The site on the histidine utilization repressor posed a problem of mixed chemistry: its helices and loops set nonpolar side chains among acidic and basic ones, so a binder had to cover the former while accommodating the latter. The binder was a nanobody, altered in steps that each began from the best design so far, the incumbent. All structures and binding outcomes here were predicted, with no affinity measurements behind them.

Target sequence: MAADTGAAGLASDMQKMTGPETGAALDKLSGSRREPLYKHMKEQIKKRIESGEWPENHRIPSENELVEALGVSRMTANRALRELAGEGVILRIQGRGSFVMPRKRSTSFLDVRNIADEIHERGSRHRASVILLQQEICGPELAEMLESQPGRTAFHSVIVHHEDEAPIQLEDRFVNAAMAPEYLEQDFNLLTPNAYLTRVAPISRTEQSIEAVLPQPWECRHLAISRSEPCLLIRRRTWSDGALVSSVRLLYPGLRYRLQSTF

Starting nanobody: DVQLQESGGGLVQAGGSLRLSCAASGSVLRMLFLGWWRQAPGKEREFVARIDTDGYTNLADSVKGRFTISIDSAENTLALQMNRLKPEDTAVYYCFALDSTLYWGQGTQVTVSS

Predicted complex (target, then binder):
Amino acid sequence: MAADTGAAGLASDMQKMTGPETGAALDKLSGSRREPLYKHMKEQIKKRIESGEWPENHRIPSENELVEALGVSRMTANRALRELAGEGVILRIQGRGSFVMPRKRSTSFLDVRNIADEIHERGSRHRASVILLQQEICGPELAEMLESQPGRTAFHSVIVHHEDEAPIQLEDRFVNAAMAPEYLEQDFNLLTPNAYLTRVAPISRTEQSIEAVLPQPWECRHLAISRSEPCLLIRRRTWSDGALVSSVRLLYPGLRYRLQSTF
Amino acid sequence: DVQLQESGGGLVQAGGSLRLSCAASGSVLRMLFLGWWRQAPGKEREFVARIDTDGYTNLADSVKGRFTISIDSAENTLALQMNRLKPEDTAVYYCFALDSTLYWGQGTQVTVSS
């Protein structure tokens, strides 16, 4: 613990911290019951967020700072932060820290939208992380999905889209190779698959559905969410002149995203 | 960018009282927690007390019943009232403020003579 920056000595030996139920039991908060310290820390953080004093993306104290300041165990500090993240109050980003959860982002359900354009229209920054971009040979199920034939070529991409560095959409797309033969040659850090496909195979028909789902373990890792966070799943199939171009699953953390329309 | 400055330390006889004050350049009401730690010569820092803006406090067992921590919002200061002082309370007392970042004061010496 490298806490030596003018803040002398950690009280990591704070083995003498009073237990939650006996500490300052009857001081200024002479209520009928004491709450555990981790819960009190959560409530103090929530109040700042709810009042707007800590706006979206505001940095939350680290576990180390909580331990150093309050003399609590690392387990207590971690519990408070973990629970706040699980409740959707803060967003924990590995390697970056914890931040006030951004407001849910809204998009129109009735249009086939490019996620980068949605993000830019909100005044936010888009970044893509390409997890997978490869050729696959259609088995029976993939062939049916793409209205193709077993043995034919498909392309598969998996991309995580970020808004202001927070994961907002996991795109899992299969593409009919005949409709977009140069798909694998594109730099999807610069152009989204949707934007590319729309240009090379103009949309003539779209089918789209929305479901509430729980994420799979691999999706949780890429979206930085728990297995219990409800997600919005958009499944979309797109045709150009009667031929199916792509089939995509778009998975959004439900605490970070909403679909909204005005008629 | 919060700066903290302690005052009110000094020499006092055992059984006496002192009131420490910590002035903050930012609003004390905007902090998650405010509090005090102390460090005696040759010893590790020891937690003393903390308070939030709702008045919830926690004090170390060694000072319960003798010390009181409070916020003066009008003066924008944190206070530590220390009564029935003992030689064992001799230390440099540091205030802290925690919001998104942890800030420390430079410390004030409290010496309790027997």

Numbering ran sequentially along each chain, without an antibody scheme. In the starting model, the binder's Leu32 and Phe33 (CDR1) lay along the target helix bearing His40, Gln44 and Arg48, with polar CDR2 residues nearby. Its Phe96, Leu98 and Leu102 (CDR3) and framework Trp37 gathered around target Ala69.

The first step made two CDR2 replacements, D54K+T57N. Asp54 had formed a hydrogen bond with target Gln44 and a salt bridge with Lys47, while Thr57 had grazed target Asp27 and Leu29. The variant ranked about level with the start, which remained the incumbent. The pose shifted, Lys54 sat near the like charge of target Lys47, and Asn57 found no lasting partner. The contacts did not explain why this was tolerated.

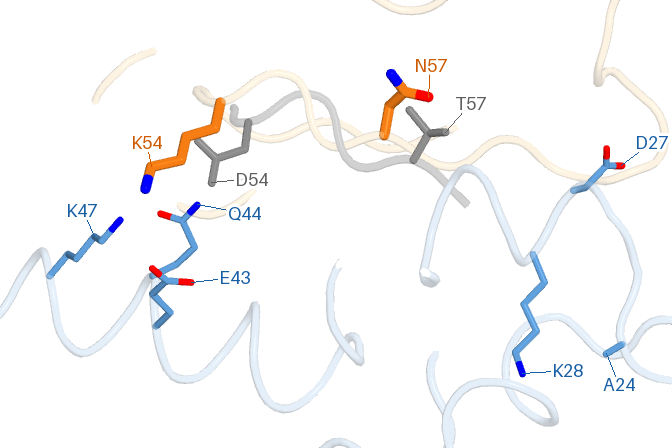
D54K+T57N near target Asp27, Gln44 and Lys47, with old side chains in gray, new ones in orange and target residues in blue. In every panel, a dashed line is a polar contact in that particular model; the discussion ignores those that don't recur across predictions.

Step 2 introduced D52S+T101S. Asp52 in CDR2 had hydrogen-bonded to target His40 and Gln44, and Thr101 in CDR3 had only brushed target Arg59 and Glu65. Predicted binding was stronger, and the variant became the incumbent. Ser52 kept just faint contact with the old partners, but Ser101 hydrogen-bonded to target Arg59, and the binder's Leu98 reached target Leu70. Either the new bond or relief from desolvating a carboxylate may have helped.

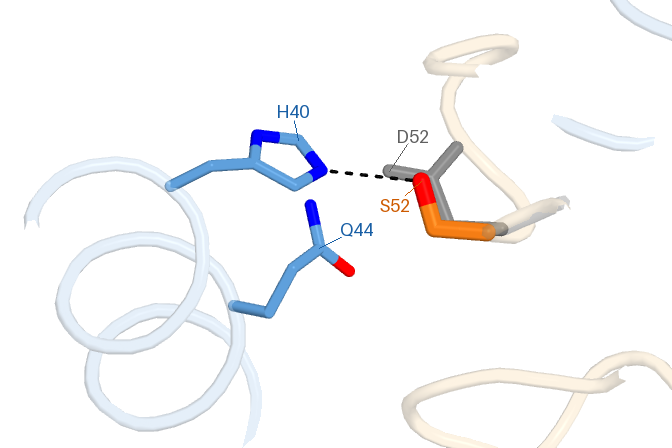
D52S beside target His40 and Gln44, with the old binder superposed on the new pose.

Next came I51F+T57V in CDR2, where Ile51 had lacked a stable contact and Thr57 had come to hydrogen-bond with target Ser30. The calculation showed no clear preference, so the incumbent stayed. Phe51 rested against target Met14 and Val57 against target Pro20, nonpolar gains that perhaps only offset the lost bond.

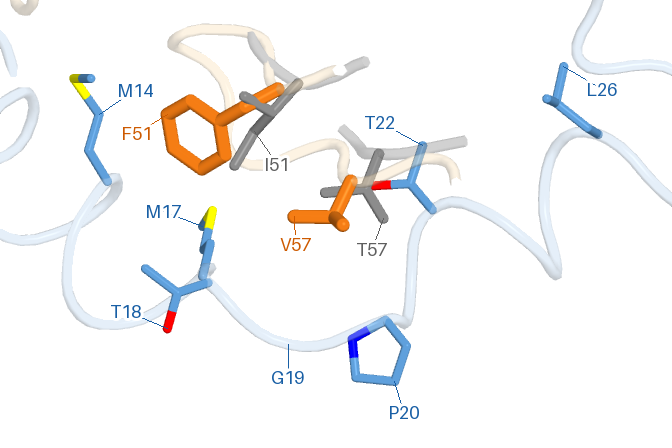
I51F+T57V with target residues including Met14 and Pro20.

In step 4, R50G removed a CDR2 side chain that had lain against target Leu37 and hydrogen-bonded to the backbone of Leu70. The variant ranked lower and was dropped. Gly50 made no persistent contact, and target Leu70 exchanged the binder's Leu98 for its Phe47 as the pose moved. The long arginine probably served as a tether that glycine could not supply.

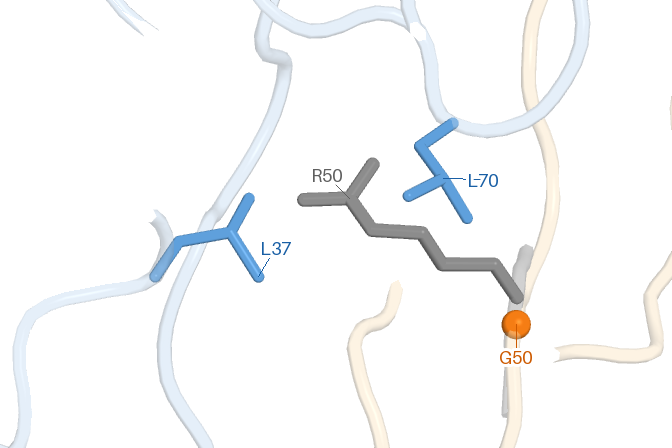
R50G beside target Leu37 and Leu70.

Step 5, T53V+D99L, replaced two hydrogen-bonding residues: Thr53 in CDR2 had paired with target Arg48, and Asp99 in CDR3 with target Trp54. This design was predicted to bind worse than the incumbent. Val53 merely skimmed target Gln44 and Arg48, as Leu99 did target Trp54 and Pro61. Polar bonds had apparently been surrendered for little packing, although neither replacement could be blamed individually.

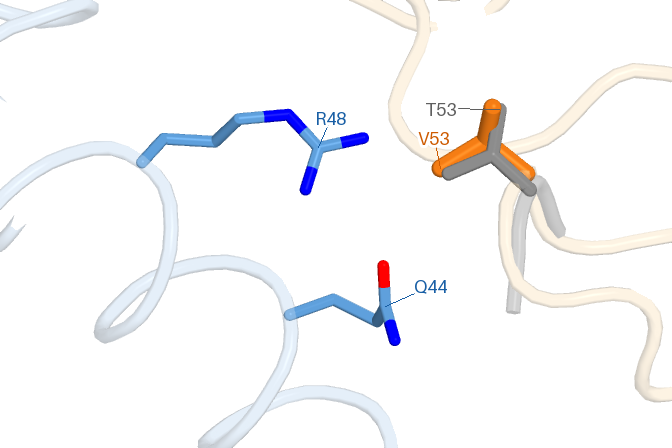
T53V near target Gln44 and Arg48, with the old binder superposed on the new pose.

S52H+L98F followed. Ser52 had lightly touched target His40 and Gln44, whereas Leu98 had nestled against target Pro61, Ala69 and Leu70. The pair was strongly disfavored by the calculation. No reliable pose emerged, so new contacts could not be assigned. Crowding by one or both rings was a plausible cause.

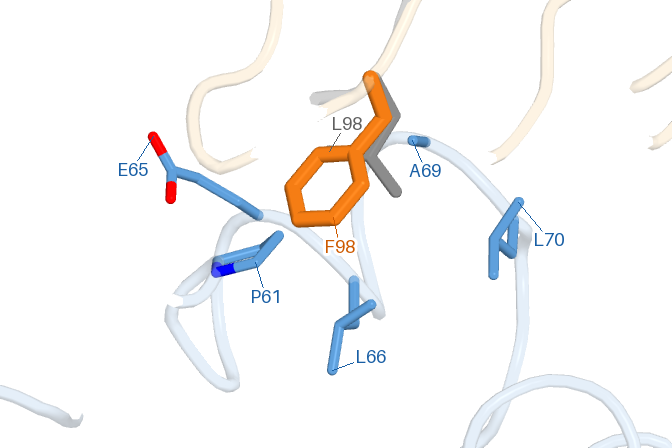
L98F placed on the earlier design's pose, among target Pro61, Ala69 and Leu70.

Step 7 combined F33H+L98W. Phe33 had covered target His40, Met41 and Leu70, adjoining the patch occupied by the binder's Leu98. Predicted binding was far weaker, and again the complex could not be modelled with confidence. Histidine may have been too polar for the first position, or tryptophan too bulky for the second.

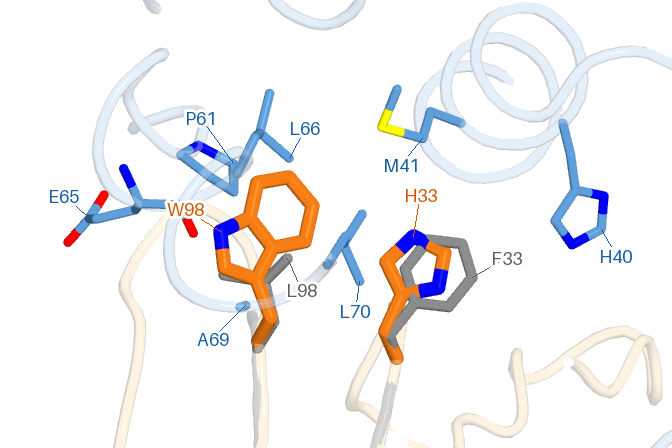
F33H+L98W placed on the earlier design's pose, near target His40, Met41, Pro61 and Leu70.

The single replacement R30K altered a CDR1 arginine that had leaned on target Glu53. The ranking was essentially unchanged, and the incumbent was retained. Lys30 also lay against target Glu53, and its backbone hydrogen-bonded to target Arg48, suggesting that the arginine side chain offered nothing unique.

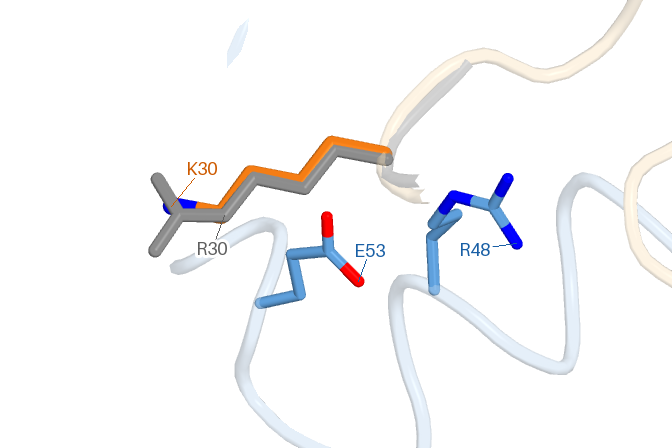
R30K near target Arg48 and Glu53, with the old binder superposed on the new pose.

Step 9 made S52R+L102V. Ser52 had sat loosely by target His40 and Gln44; Leu102 had contacted target Glu65, Glu68 and Ala69, with a hydrogen bond from its backbone to the first. The variant ranked far lower. Arg52 bonded to target His40, but Val102 lost the backbone bond and target Glu68, while the binder's Leu32 left target Ile45 and Pro61. Despite gains elsewhere, the longer arginine or shorter valine seemed to have unsettled the fit.

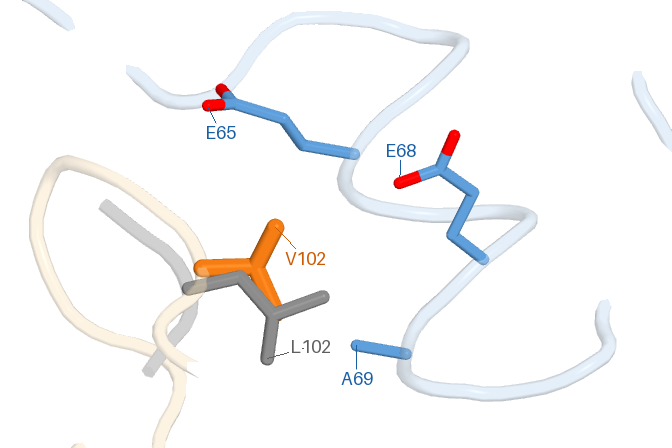
L102V beside target Glu65, Glu68 and Ala69.

With L29D+S52G, the residues replaced were Leu29 in CDR1, which had grazed target Arg48, and Ser52, still marginally in contact with target His40 and Gln44. Predicted binding stayed about the same, and neither replacement was kept. Asp29 likewise only grazed target Arg48, and Gly52 had no stable partner. Neither old side chain appeared to contribute much directly.

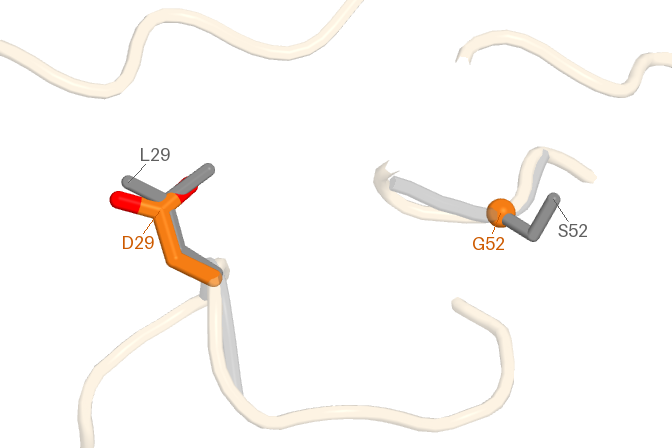
L29D+S52G, with the old binder superposed on the new pose and no target residue near enough to draw.

Step 11, S52D+L102I, returned aspartate to the position beside target His40 and Gln44 and changed the leucine spanning target Glu65, Glu68 and Ala69. The calculation disfavored it. Asp52 recovered its original hydrogen bonds, but Ile102 lost both its packing and its backbone bond to target Glu65. Like valine, isoleucine branches close to the backbone and may have fitted poorly, though the restored charge could also have been responsible.

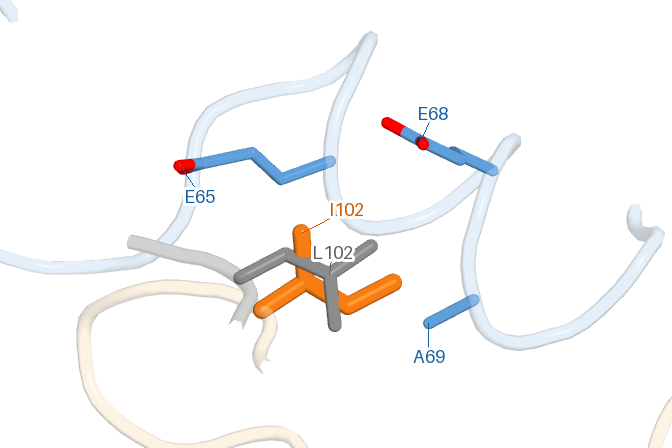
L102I beside target Glu65, Glu68 and Ala69.

In step 12, D99Y replaced the CDR3 aspartate that had hydrogen-bonded to target Trp54. The variant was predicted to bind better and took over as incumbent. Tyr99 both packed against and hydrogen-bonded to target Glu53 and Trp54. A ring tipped with a hydroxyl probably suited this acidic and aromatic pair by combining reach, surface and polarity, as neither aspartate nor leucine had.

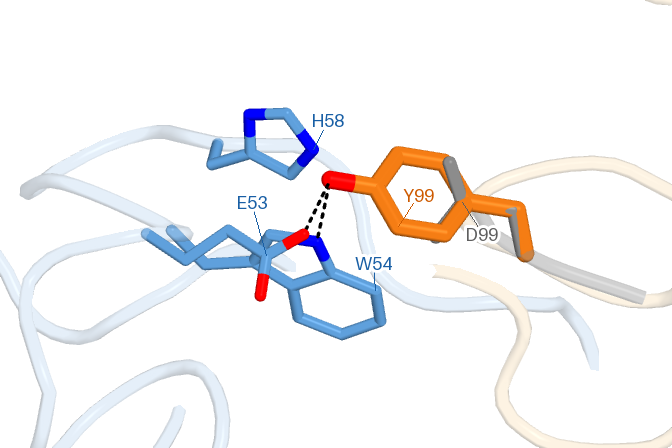
D99Y near target Glu53, Trp54 and His58, with the old binder superposed on the new pose.

R30S+N58G was then applied. In the incumbent, Arg30 formed a salt bridge with target Glu53 and bonded through its backbone to target Arg48; Asn58 in CDR2 had no regular partner. The two designs ranked about equally, leaving the incumbent in place. Ser30 preserved the backbone bond and Gly58 remained unengaged. The salt bridge seemed dispensable, although contacts also rearranged elsewhere.

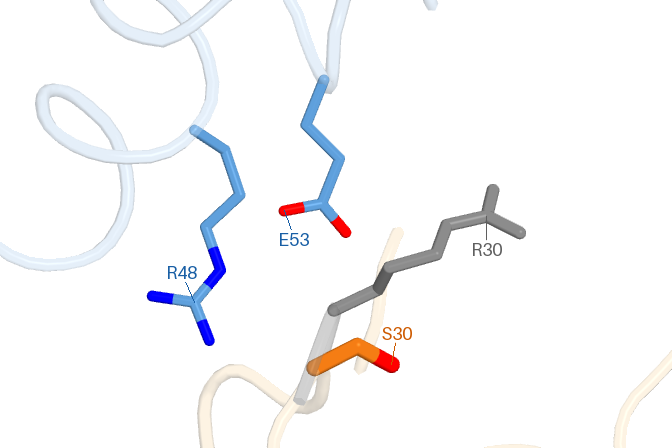
R30S beside target Arg48 and Glu53.

Step 14 brought S52D+Y99S. Ser52 by now hydrogen-bonded to target His40, and Tyr99 engaged target Glu53 and Trp54. Predicted binding was weaker. Asp52 bonded to target His40 and Gln44, whereas Ser99 scarcely reached target Trp54 and Pro61. Loss of the ring was a likely contributor, given step 12, but a cost from aspartate could not be excluded.

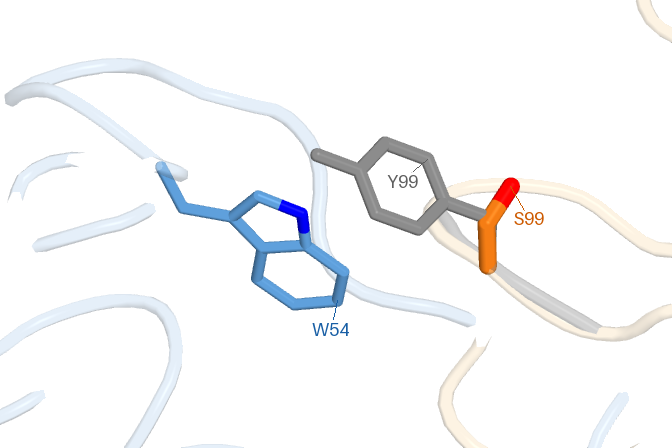
Y99S near target Trp54, with the old binder superposed on the new pose.

F96V+L98I changed two CDR3 residues that had both covered target Ala69 and Leu70, the leucine also meeting target Pro61. This variant was predicted to bind far worse. Val96 retained only target Ala69, and Ile98 contacted target Pro61, Glu65, Leu66 and Ala69. Both had thus left target Leu70, and the binder's Leu102 lost its backbone bond. New framework contacts apparently could not compensate for the disturbed CDR3 packing.

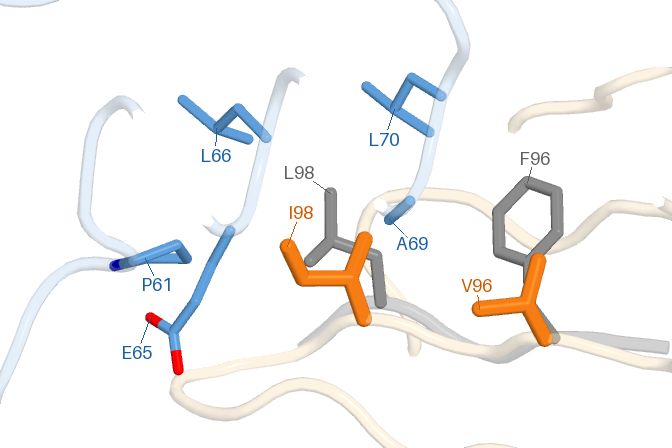
F96V+L98I among target Pro61, Glu65, Leu66, Ala69 and Leu70.

Step 16 paired R50Y+L98I. Arg50 had touched target Leu37 and bonded to the Leu70 backbone, while Leu98 had rested on target Pro61, Ala69 and Leu70. The design ranked lower than the incumbent. Ile98 kept the leucine's partners this time, and Tyr50 lay against target Leu70 without the hydrogen bond. As with R50G, losing that bond offered an explanation, although isoleucine's share was not isolated.

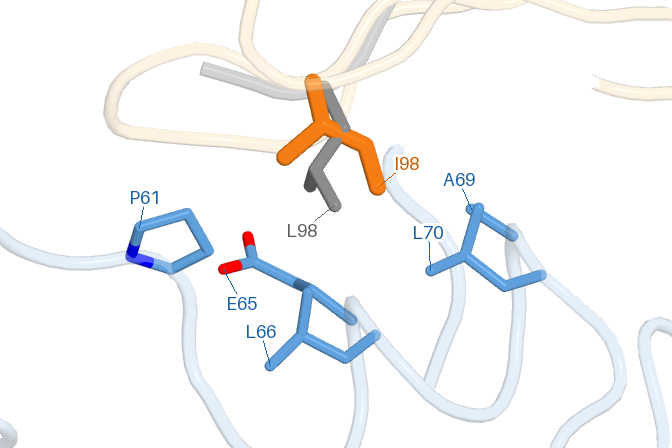
L98I near target Pro61, Ala69 and Leu70, with the old binder superposed on the new pose.

Step 17 introduced T53P+T57W in CDR2. Thr53 at this stage only brushed target Gln44 and Arg48, and Thr57 had no sustained contact. The pair was favored by the calculation and carried forward. Pro53 made no lasting contact, but Trp57 lay against target Pro20 and Gly31 and formed a backbone-to-backbone hydrogen bond with target Ser32. The binder's Tyr56 also gained target Leu37. The broad indole may have extended the interface onto these loops further than asparagine or valine could, while proline may have stiffened CDR2; their effects were not separated.

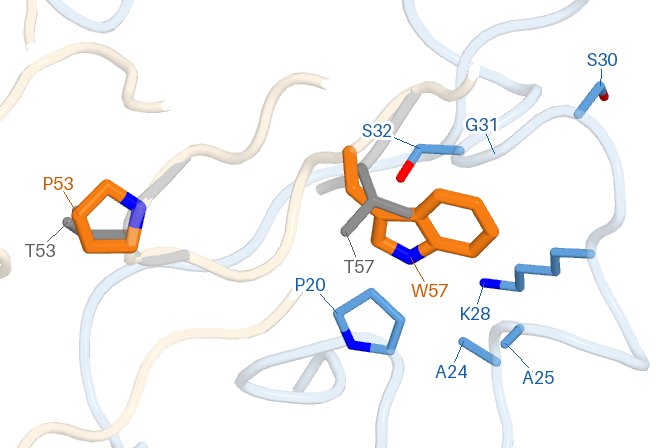
T53P+T57W near target Pro20, Gly31 and Ser32, with the old binder superposed on the new pose.

The best design overall carried D52S+T53P+T57W+D99Y+T101S. It ranked far higher than the start, and its interface was predicted with confidence.

Final nanobody: DVQLQESGGGLVQAGGSLRLSCAASGSVLRMLFLGWWRQAPGKEREFVARISPDGYWNLADSVKGRFTISIDSAENTLALQMNRLKPEDTAVYYCFALYSSLYWGQGTQVTVSS

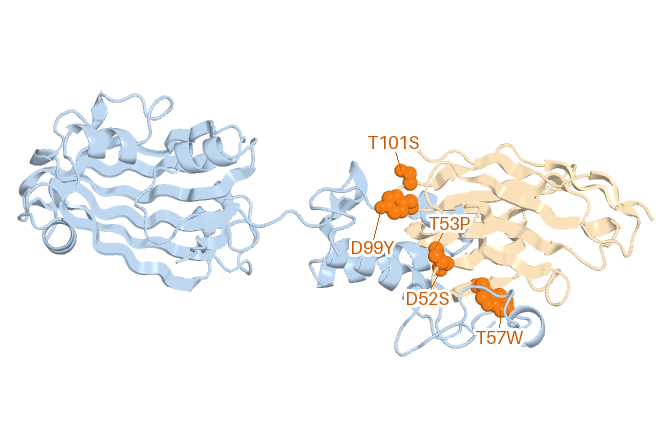
The whole final complex, with the target in pale blue, the binder in pale orange and side chains differing from the start as orange spheres.

Overall, the predictions favored a closely fitted nonpolar core, with the binder's Phe33, Phe96, Leu98 and Leu102 arranged around target Ala69 and Leu70. The binder's Leu32, Trp37, Tyr56 and Trp104 also carried contacts but were never varied. Around this core, single replacements supported arginine at binder position 50, bonded to the target backbone, and tyrosine at 99, against target Glu53 and Trp54. Paired replacements suggested a small neutral residue at binder position 52, serine at 101, and tryptophan at 57 with proline at 53, while position 30 accepted arginine, lysine or serine. The calculation disfavored giving up the binder's Arg50. On the evidence of pairs only, it also argued against histidine at 33, bulk or charge at 52, valine at 96, aromatic rings or isoleucine at 98, leucine or serine at 99, and valine or isoleucine at 102.